The target was a bacterial HEPN domain-containing protein.

Target sequence: MNNSLFSFGEDCGSNACLNWTHDTIRLYINGYLKAAEELTHKVIETSSDQDILVYPIVFLYRQYIELNLKNIIKESRIILSEGCGFPEHHKIWNLWCVSNGLMKKIINKIDKGIQEYITKEDTDCISKIIHDFANIDKESFTFRYPKDKNGHNNLDGIMYINLKNLHNNMKILAEKLGKFNSVIDLIRERE

Starting minibinder: SKVKQYVKNQDGVIMYVTLRQLLKILDEMDAAGVDLDKEIVEFYGIEMTLREVYDELKKLIKR

Here is the predicted structure of the unmutated complex.
């Protein structure tokens, strides 16, 4: 009997399993990315709903960026013995600058060979994409709400967002941030 | 605790491995003649062939 909103059901394939790991942040990060990509694929495939799905698509990509950068900061600080947290704000440009700075410290103090894998071209590319994203949605409010705290319309002056172009750039971003994730994981395997 | 990356194929099968373990597994598969271009997996949230993962790991882990 499934009377509760949050319960196990007999249709086993529909049960999402929670609490099977203590490191759930990676599941959130990957889930937001996957959701944004699935919605974008649906729009491209159907040629429908662009004008309404753009808001949740961009919001989900924004959440992916923010959480991944926060996780990179947390894990980098652990490697460097500089604490175990991340900034509590939503400013993705600032989160990126901290993430990039911590990776430079890891390269300098732990393994200079990382420079051959995470190149200046990679970090410049990440910087460009995140900078563009931050200019539209600096504090995660623009795609959740139609107006800012002062009653002004968010997104005034932007007429179009091409979802295929956004998807292509987000795929590039995810690949390059994945390089950060993999370097961190490789170093932490030795602990 | 050791950090592990999960790898999920198209059938939903999940394998939890370190990156060094995964590289060793792919070395063995490649040596056995397995077609690494055939299998799609999820790696850090991105769908990739096992060939693409193998190439990336060889760049990351110098031997």
């Amino acid at each position: 009997m499934n009377n509760s909103l949050f319960s196990f059901g007999e249709d086993c394939g529909s049960n999402a399993c929670l609490n099977w790991t203590h490191d759930t942040i990676r599941l959130y990060i990957n889930g937001y990315l996957k959701a944004a990509e699935e919605l974008t694929h649906k729009v491209i495939e159907t040629s429908s709903d662009q004008d309404i799905l753009v808001y949740p698509i961009v919001f989900l990509y924004r959440q992916y960026i923010e959480l991944n950068l926060k996780n990179i900061i947390k894990e980098s600080r652990i490697i460097l013995s500089e604490g175990c947290g991340f900034p509590e704000h939503h400013k993705i440009w600032n989160l990126w600058c901290v993430s990039n700075g911590l990776m430079k410290k890891i390269i300098n103090k732990i393994d200079k060979g990382i420079q051959e894998y995470i190149t200046k071209e990679d970090t410049d590319c990440i910087s460009k994409i995140i900078h563009d994203f931050a200019n539209i949605d600096k504090e995660s409010f623009t795609f959740r709400y139609p107006k800012d705290k002062n009653g002004h319309n968010n997104l005034d002056g932007i007429m179009y967002i091409n979802l295929k172009n956004l998807h292509n750039n987000m795929k590039i971003l995810a690949e390059k941030l994945g390089k950060f994730n993999s370097v961190i994981d490789l170093i932490r395997e030795r602990e | 605790s050791k950090v592990k990356q999960y790898v999920k194929n198209q059938d939903g099968v999940i394998m939890y491995v370190t990156l060094r373990q995964l590289l060793k597994i792919l070395d063995e598969m490649d040596a056995a003649g397995v077609d690494l271009d055939k299998e799609i997996v999820e790696f850090y949230g991105i769908e990739m062939t096992l060939r693409e993962v193998y190439d990336e790991l060889k760049k990351l882990i110098k031997r």

All structures and binding outcomes here were predicted computationally, and none was measured in an experiment.

The first candidate gave the binder arginine in place of Thr18, serine in place of Leu19 and phenylalanine in place of Gly45. Thr18, in a loop, rested against target Glu189, while Leu19, in the first helix, lay against target Ser182, Asp185, Leu186 and Glu189. Loop residue Gly45 only grazed target Asn30 and Leu33. Computed binding went down sharply, and the binder could not be placed reliably. Losing leucine's nonpolar bulk may have contributed, though no mutation was isolated. The starting design remained the baseline.

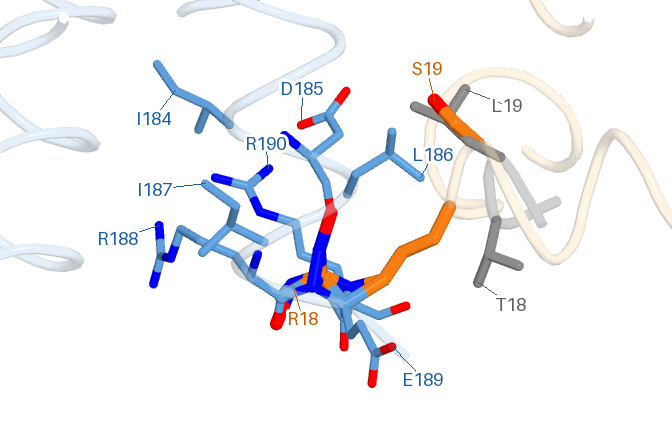
Arginine in place of Thr18 and serine in place of Leu19 near target Asp185, Leu186 and Glu189, with old side chains gray, new ones orange and target residues blue. These views use one predicted model apiece and draw its polar contacts as dashes; the text counts only contacts that most of the models share.

Next came phenylalanine in place of Tyr6, arginine in place of Tyr16, lysine in place of Glu47 and glutamine in place of Glu56. On the binder's strands, Tyr6 touched target Leu27 and hydrogen-bonded to target Asn30, Tyr16 met target Trp20, and Glu47 brushed target Lys34. Glu56, in the second helix, hydrogen-bonded to target Tyr117. Predicted affinity was far lower, and no dependable complex emerged to show which loss mattered.

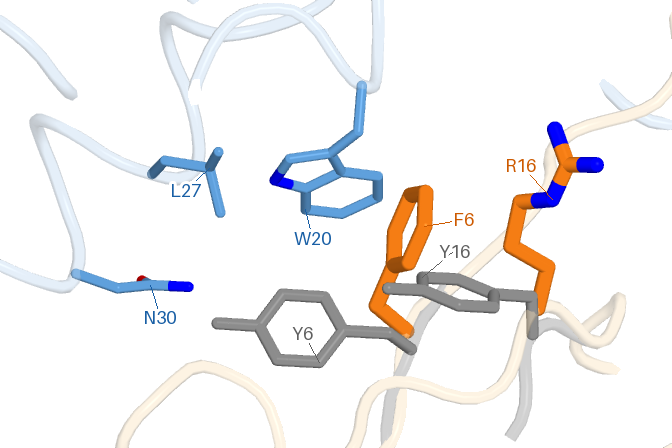
Arginine in place of Tyr16 and phenylalanine in place of Tyr6, overlaid on the baseline pose near target Trp20, Leu27 and Asn30.

A single mutation put arginine in place of Tyr44, a loop residue that lay against target Asn181 and Ser182 and hydrogen-bonded to target Asp185. This was predicted to weaken binding greatly, and the binder's position became uncertain. Arginine can pair with aspartate, but that possibility apparently did not make up for the tyrosine in this sequence.

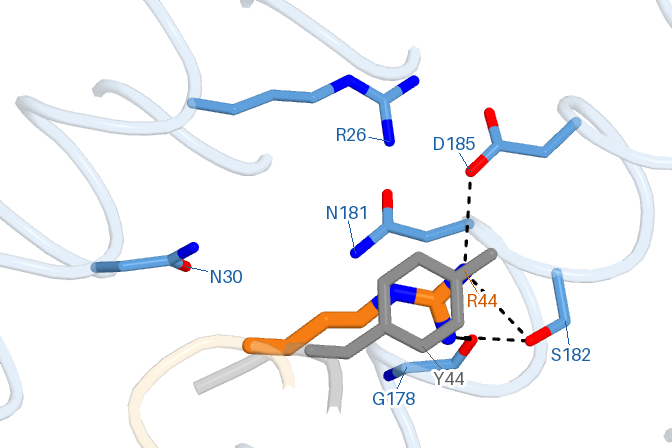
Arginine in place of Tyr44, with target Arg26, Asn181, Ser182 and Asp185.

Another candidate combined aspartate in place of Gln5, isoleucine in place of Leu19 and methionine in place of Glu47. Gln5, on the first strand, skimmed target Arg26 and Asp185, and Glu47 was similarly peripheral, whereas Leu19 sat against the target helix. Computed binding went down. Ile19 kept most of leucine's contacts but missed target Ser182, and neither Asp5 nor Met47 held a contact. Isoleucine's branching near the backbone may have fitted less well, or target Asp185 may have repelled the new aspartate.

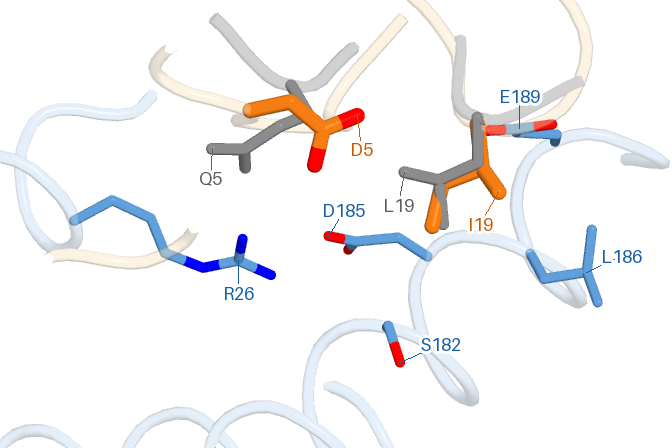
Isoleucine in place of Leu19 and aspartate in place of Gln5, with target Arg26, Ser182, Asp185 and Leu186.

The following candidate had methionine in place of Tyr6, histidine in place of Arg20 and tyrosine in place of Leu60. Tyr6 bonded to target Asn30, and Arg20, in the first helix, formed a salt bridge with target Glu189 and a hydrogen bond to the backbone of target Leu186. Leu60, in the second helix, nestled among target Tyr117, Ser182, Val183 and Leu186. The set was predicted to be strongly deleterious, leaving no credible bound arrangement. Tyrosine was possibly too large for leucine's site, though the other mutations could also have been responsible.

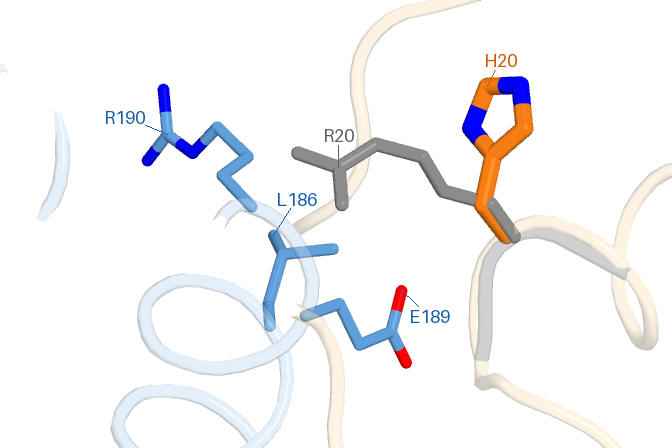
Histidine in place of Arg20, overlaid on the baseline pose beside target Leu186, Glu189 and Arg190.

Phenylalanine in place of Tyr44 removed only the hydroxyl from the residue that hydrogen-bonded to target Asp185. Predicted affinity was much lower, with no well-defined docking. This suggested that the position needed a polar group as well as bulk.

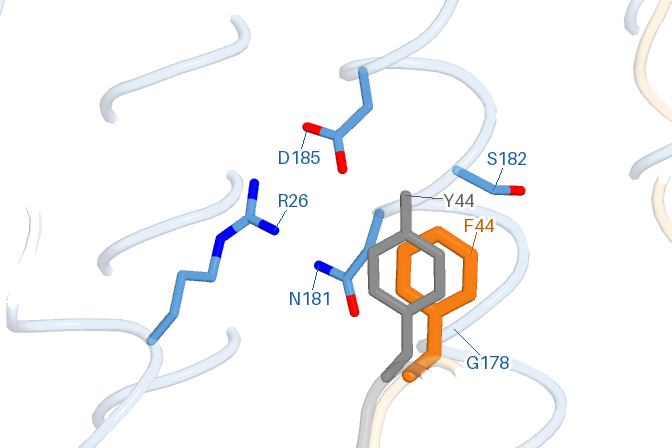
Phenylalanine in place of Tyr44, overlaid on the baseline pose near target Asn181, Ser182 and Asp185.

Lysine in place of Arg20 came with asparagine in place of Glu56 and glutamate in place of Ile61. Arg20 paired with target Glu189, Glu56 bonded to target Tyr117, and Ile61, in the second helix, leaned on target Leu186. Computed binding dropped steeply, and the modelled complex was unreliable. Putting a charge against a nonpolar leucine was one plausible cost.

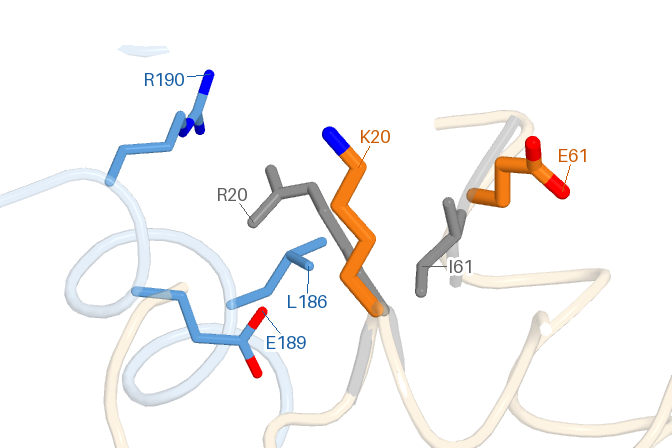
Lysine in place of Arg20 and glutamate in place of Ile61, overlaid on the baseline pose with target Leu186, Glu189 and Arg190.

The next candidate carried glutamate in place of both Tyr16 and Arg20, tyrosine in place of Gly45 and lysine in place of Glu47. Tyr16 met target Trp20 and Arg20 bridged to target Glu189, while the other two hardly reached the target. Together the mutations were predicted to weaken binding. Glu20 formed a salt bridge with target Arg190 but sat near the like charge of target Glu189. Tyr45 reached target Ile29 and Asn30, while Glu16 and Lys47 made no lasting contact. The gains probably did not repay the lost aromatic packing and arginine interactions.

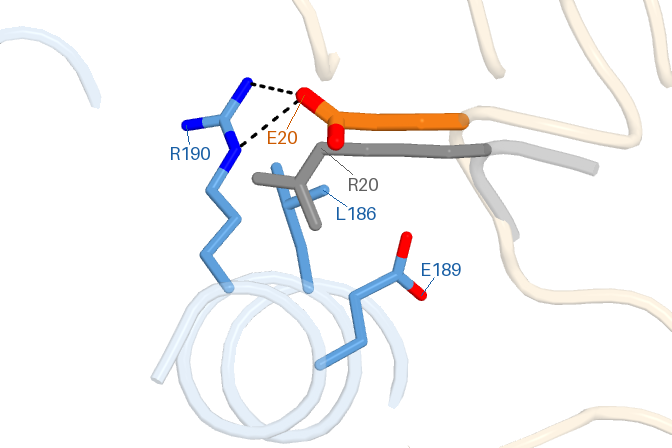
Glutamate in place of Arg20, with target Leu186, Glu189 and Arg190.

Then came alanine in place of Glu28, with arginine in place of both Tyr44 and Met48. Tyr44 bonded to target Asp185, but neither Glu28 in the first helix nor Met48 on the fourth strand had a regular target partner. Predicted affinity was higher, and this became the baseline. Arg44 kept the packing against target Asn181 and Ser182, formed a salt bridge with target Asp185, and hydrogen-bonded to target Ser182 and the backbone of target Gly178, despite the nearby positive charge of target Arg26. Arg48 just reached target Glu175, and Ala28 made no contact. Since Arg44 alone had been strongly deleterious in the predictions, one or both companions evidently mattered, although their contacts did not explain how.

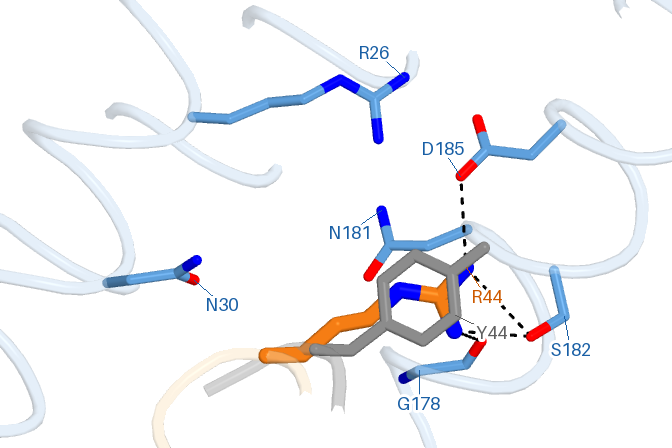
Arginine in place of Tyr44, with target Arg26, Gly178, Ser182 and Asp185.

Valine in place of Lys2 altered a residue near the binder's N-terminus that rested on target Glu189. The mutation was predicted to be roughly neutral and was not kept. Val2 made only glancing contact with that glutamate, so the lysine's packing probably contributed little.

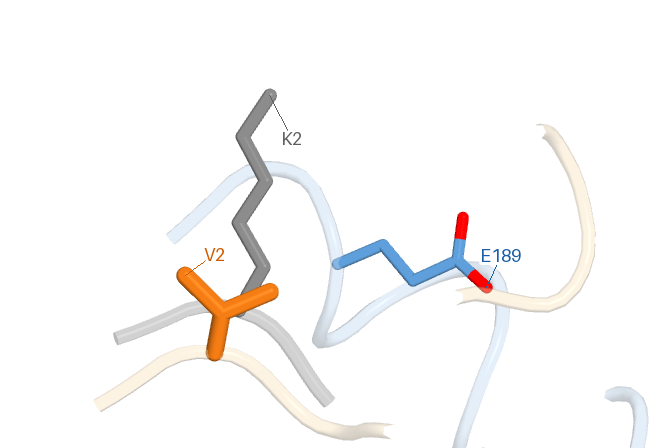
Valine in place of Lys2, beside target Glu189.

Leucine in place of Arg44 changed the residue bonded to target Gly178, Ser182 and Asp185. Computed binding went far down. Leu44 touched only target Gly178, and binder Val3 lost contact with target Asp185. As with phenylalanine, a side chain unable to hydrogen-bond seemed poorly suited to this polar patch.

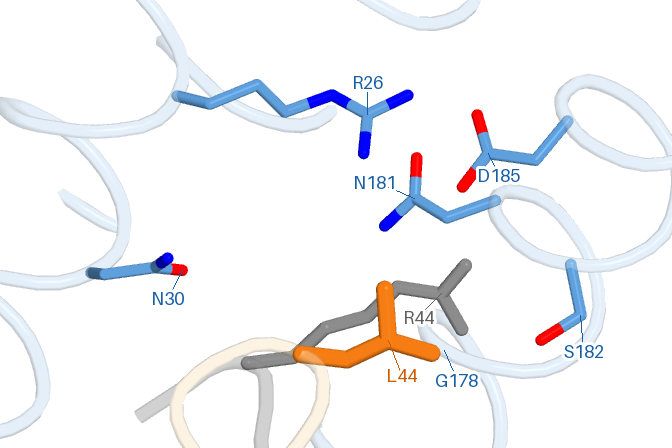
Leucine in place of Arg44, with target Gly178, Asn181, Ser182 and Asp185.

Aspartate in place of Glu56 shortened the side chain that lay against target Tyr117 and hydrogen-bonded to it. This was predicted to strengthen binding and joined the baseline. Asp56 kept both interactions, while binder Tyr6 lost its bond to target Asn30. A shorter acid may have held the tyrosine with less loss of flexibility, but the contacts showed no clear cause.

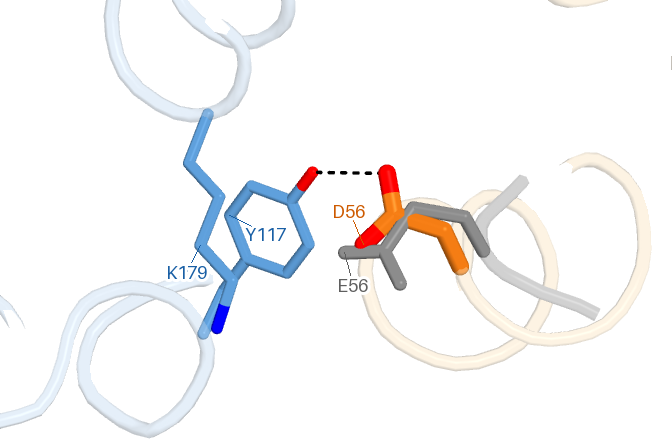
Aspartate in place of Glu56, with target Tyr117 and Lys179.

Another candidate introduced leucine in place of both Lys4 and Lys59, alanine in place of Leu26 and glutamate in place of Asp30. Lys59, in the second helix, lay on target Tyr117, while Lys4 in a loop and the two first-helix residues had no consistent target contact. Computed binding went up, and all four mutations were carried forward. Leu59 stayed on the tyrosine, and the other three still had no partner. Elsewhere, binder Arg63 gained a salt bridge with target Asp111 and binder Ile46 reached target Glu37, while binder Leu19 lost some contacts. Leucine plausibly suited the aromatic ring better than lysine, but could not be credited alone.

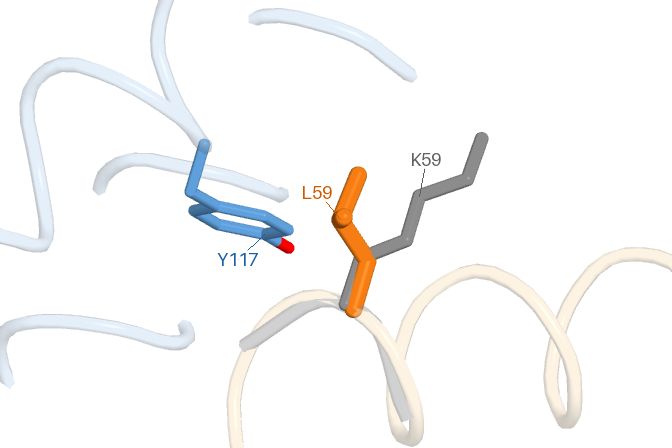
Leucine in place of Lys59, beside target Tyr117.

Phenylalanine in place of Leu19 was combined with proline in place of Ile46 and alanine in place of both Arg48 and Leu60. In the baseline, Leu19 touched target Ser182, and Ile46, on the fourth strand, met target Leu33, Glu37 and Ala174. Arg48 by now formed a salt bridge with target Glu175, and Leu60 contacted target Tyr117, Ser182 and Leu186. The combination was predicted to be severely deleterious, with no trustworthy placement. Proline can disrupt a strand, and the alanines removed a charge and nonpolar bulk, so several causes were plausible.

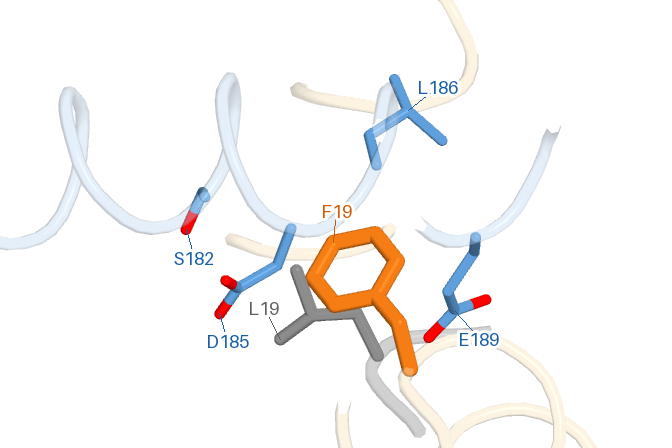
Phenylalanine in place of Leu19, with target Ser182, Asp185, Leu186 and Glu189.

Tryptophan in place of Asp56 exchanged the small acid bonded to target Tyr117 for a large aromatic. Predicted affinity was far lower. Trp56 lay against target Glu175 instead of the tyrosine, and hydrogen bonds from binder Arg44 to target Gly178 and from binder Glu47 to target Lys171 disappeared. The ring probably both cost the local bond and disturbed the neighboring fit.

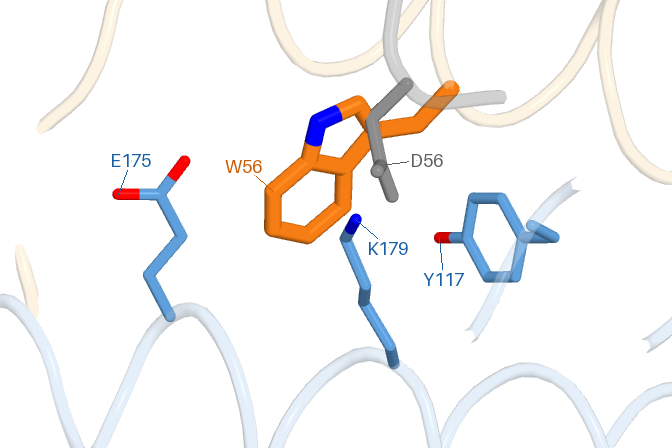
Tryptophan in place of Asp56, with target Tyr117, Glu175 and Lys179.

The best design overall carried Leu4, Ala26, Ala28, Glu30, Arg44, Arg48, Asp56 and Leu59, and its predicted affinity was far higher than that of the starting binder.

Final sequence: SKVLQYVKNQDGVIMYVTLRQLLKIADAMEAAGVDLDKEIVEFRGIERTLREVYDDLKLLIKR

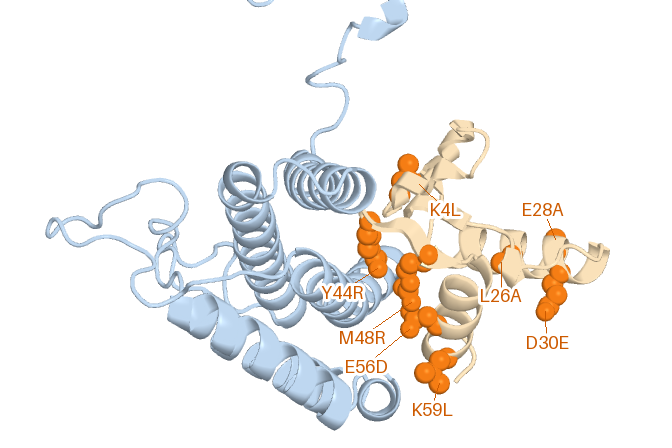
The whole final complex, with the target pale blue, the binder pale orange and side chains that differ from the start as orange spheres.

For this target, the predictions favored a long hydrogen-bonding side chain at binder position 44, facing target Ser182 and Asp185. Tyrosine served, as did arginine when accompanied by Ala28 and Arg48, but phenylalanine and leucine did not. At target Tyr117 they favored a short acid at binder position 56, with aspartate ahead of glutamate and tryptophan far behind.

Less directly, combined mutations supported leucines at binder positions 19, 59 and 60 and isoleucine at 61, covering target Tyr117, Ser182 and Leu186. They also supported binder Ile46 against target Leu33 and Ala174, binder Arg48 opposite target Glu175, and binder Tyr16 on target Trp20. Candidates that replaced binder Arg20, reshaped binder Leu19 or Leu60, or put a charge at binder position 16 or 61 all had lower predicted affinity, which made those the changes to avoid, although none was tested alone.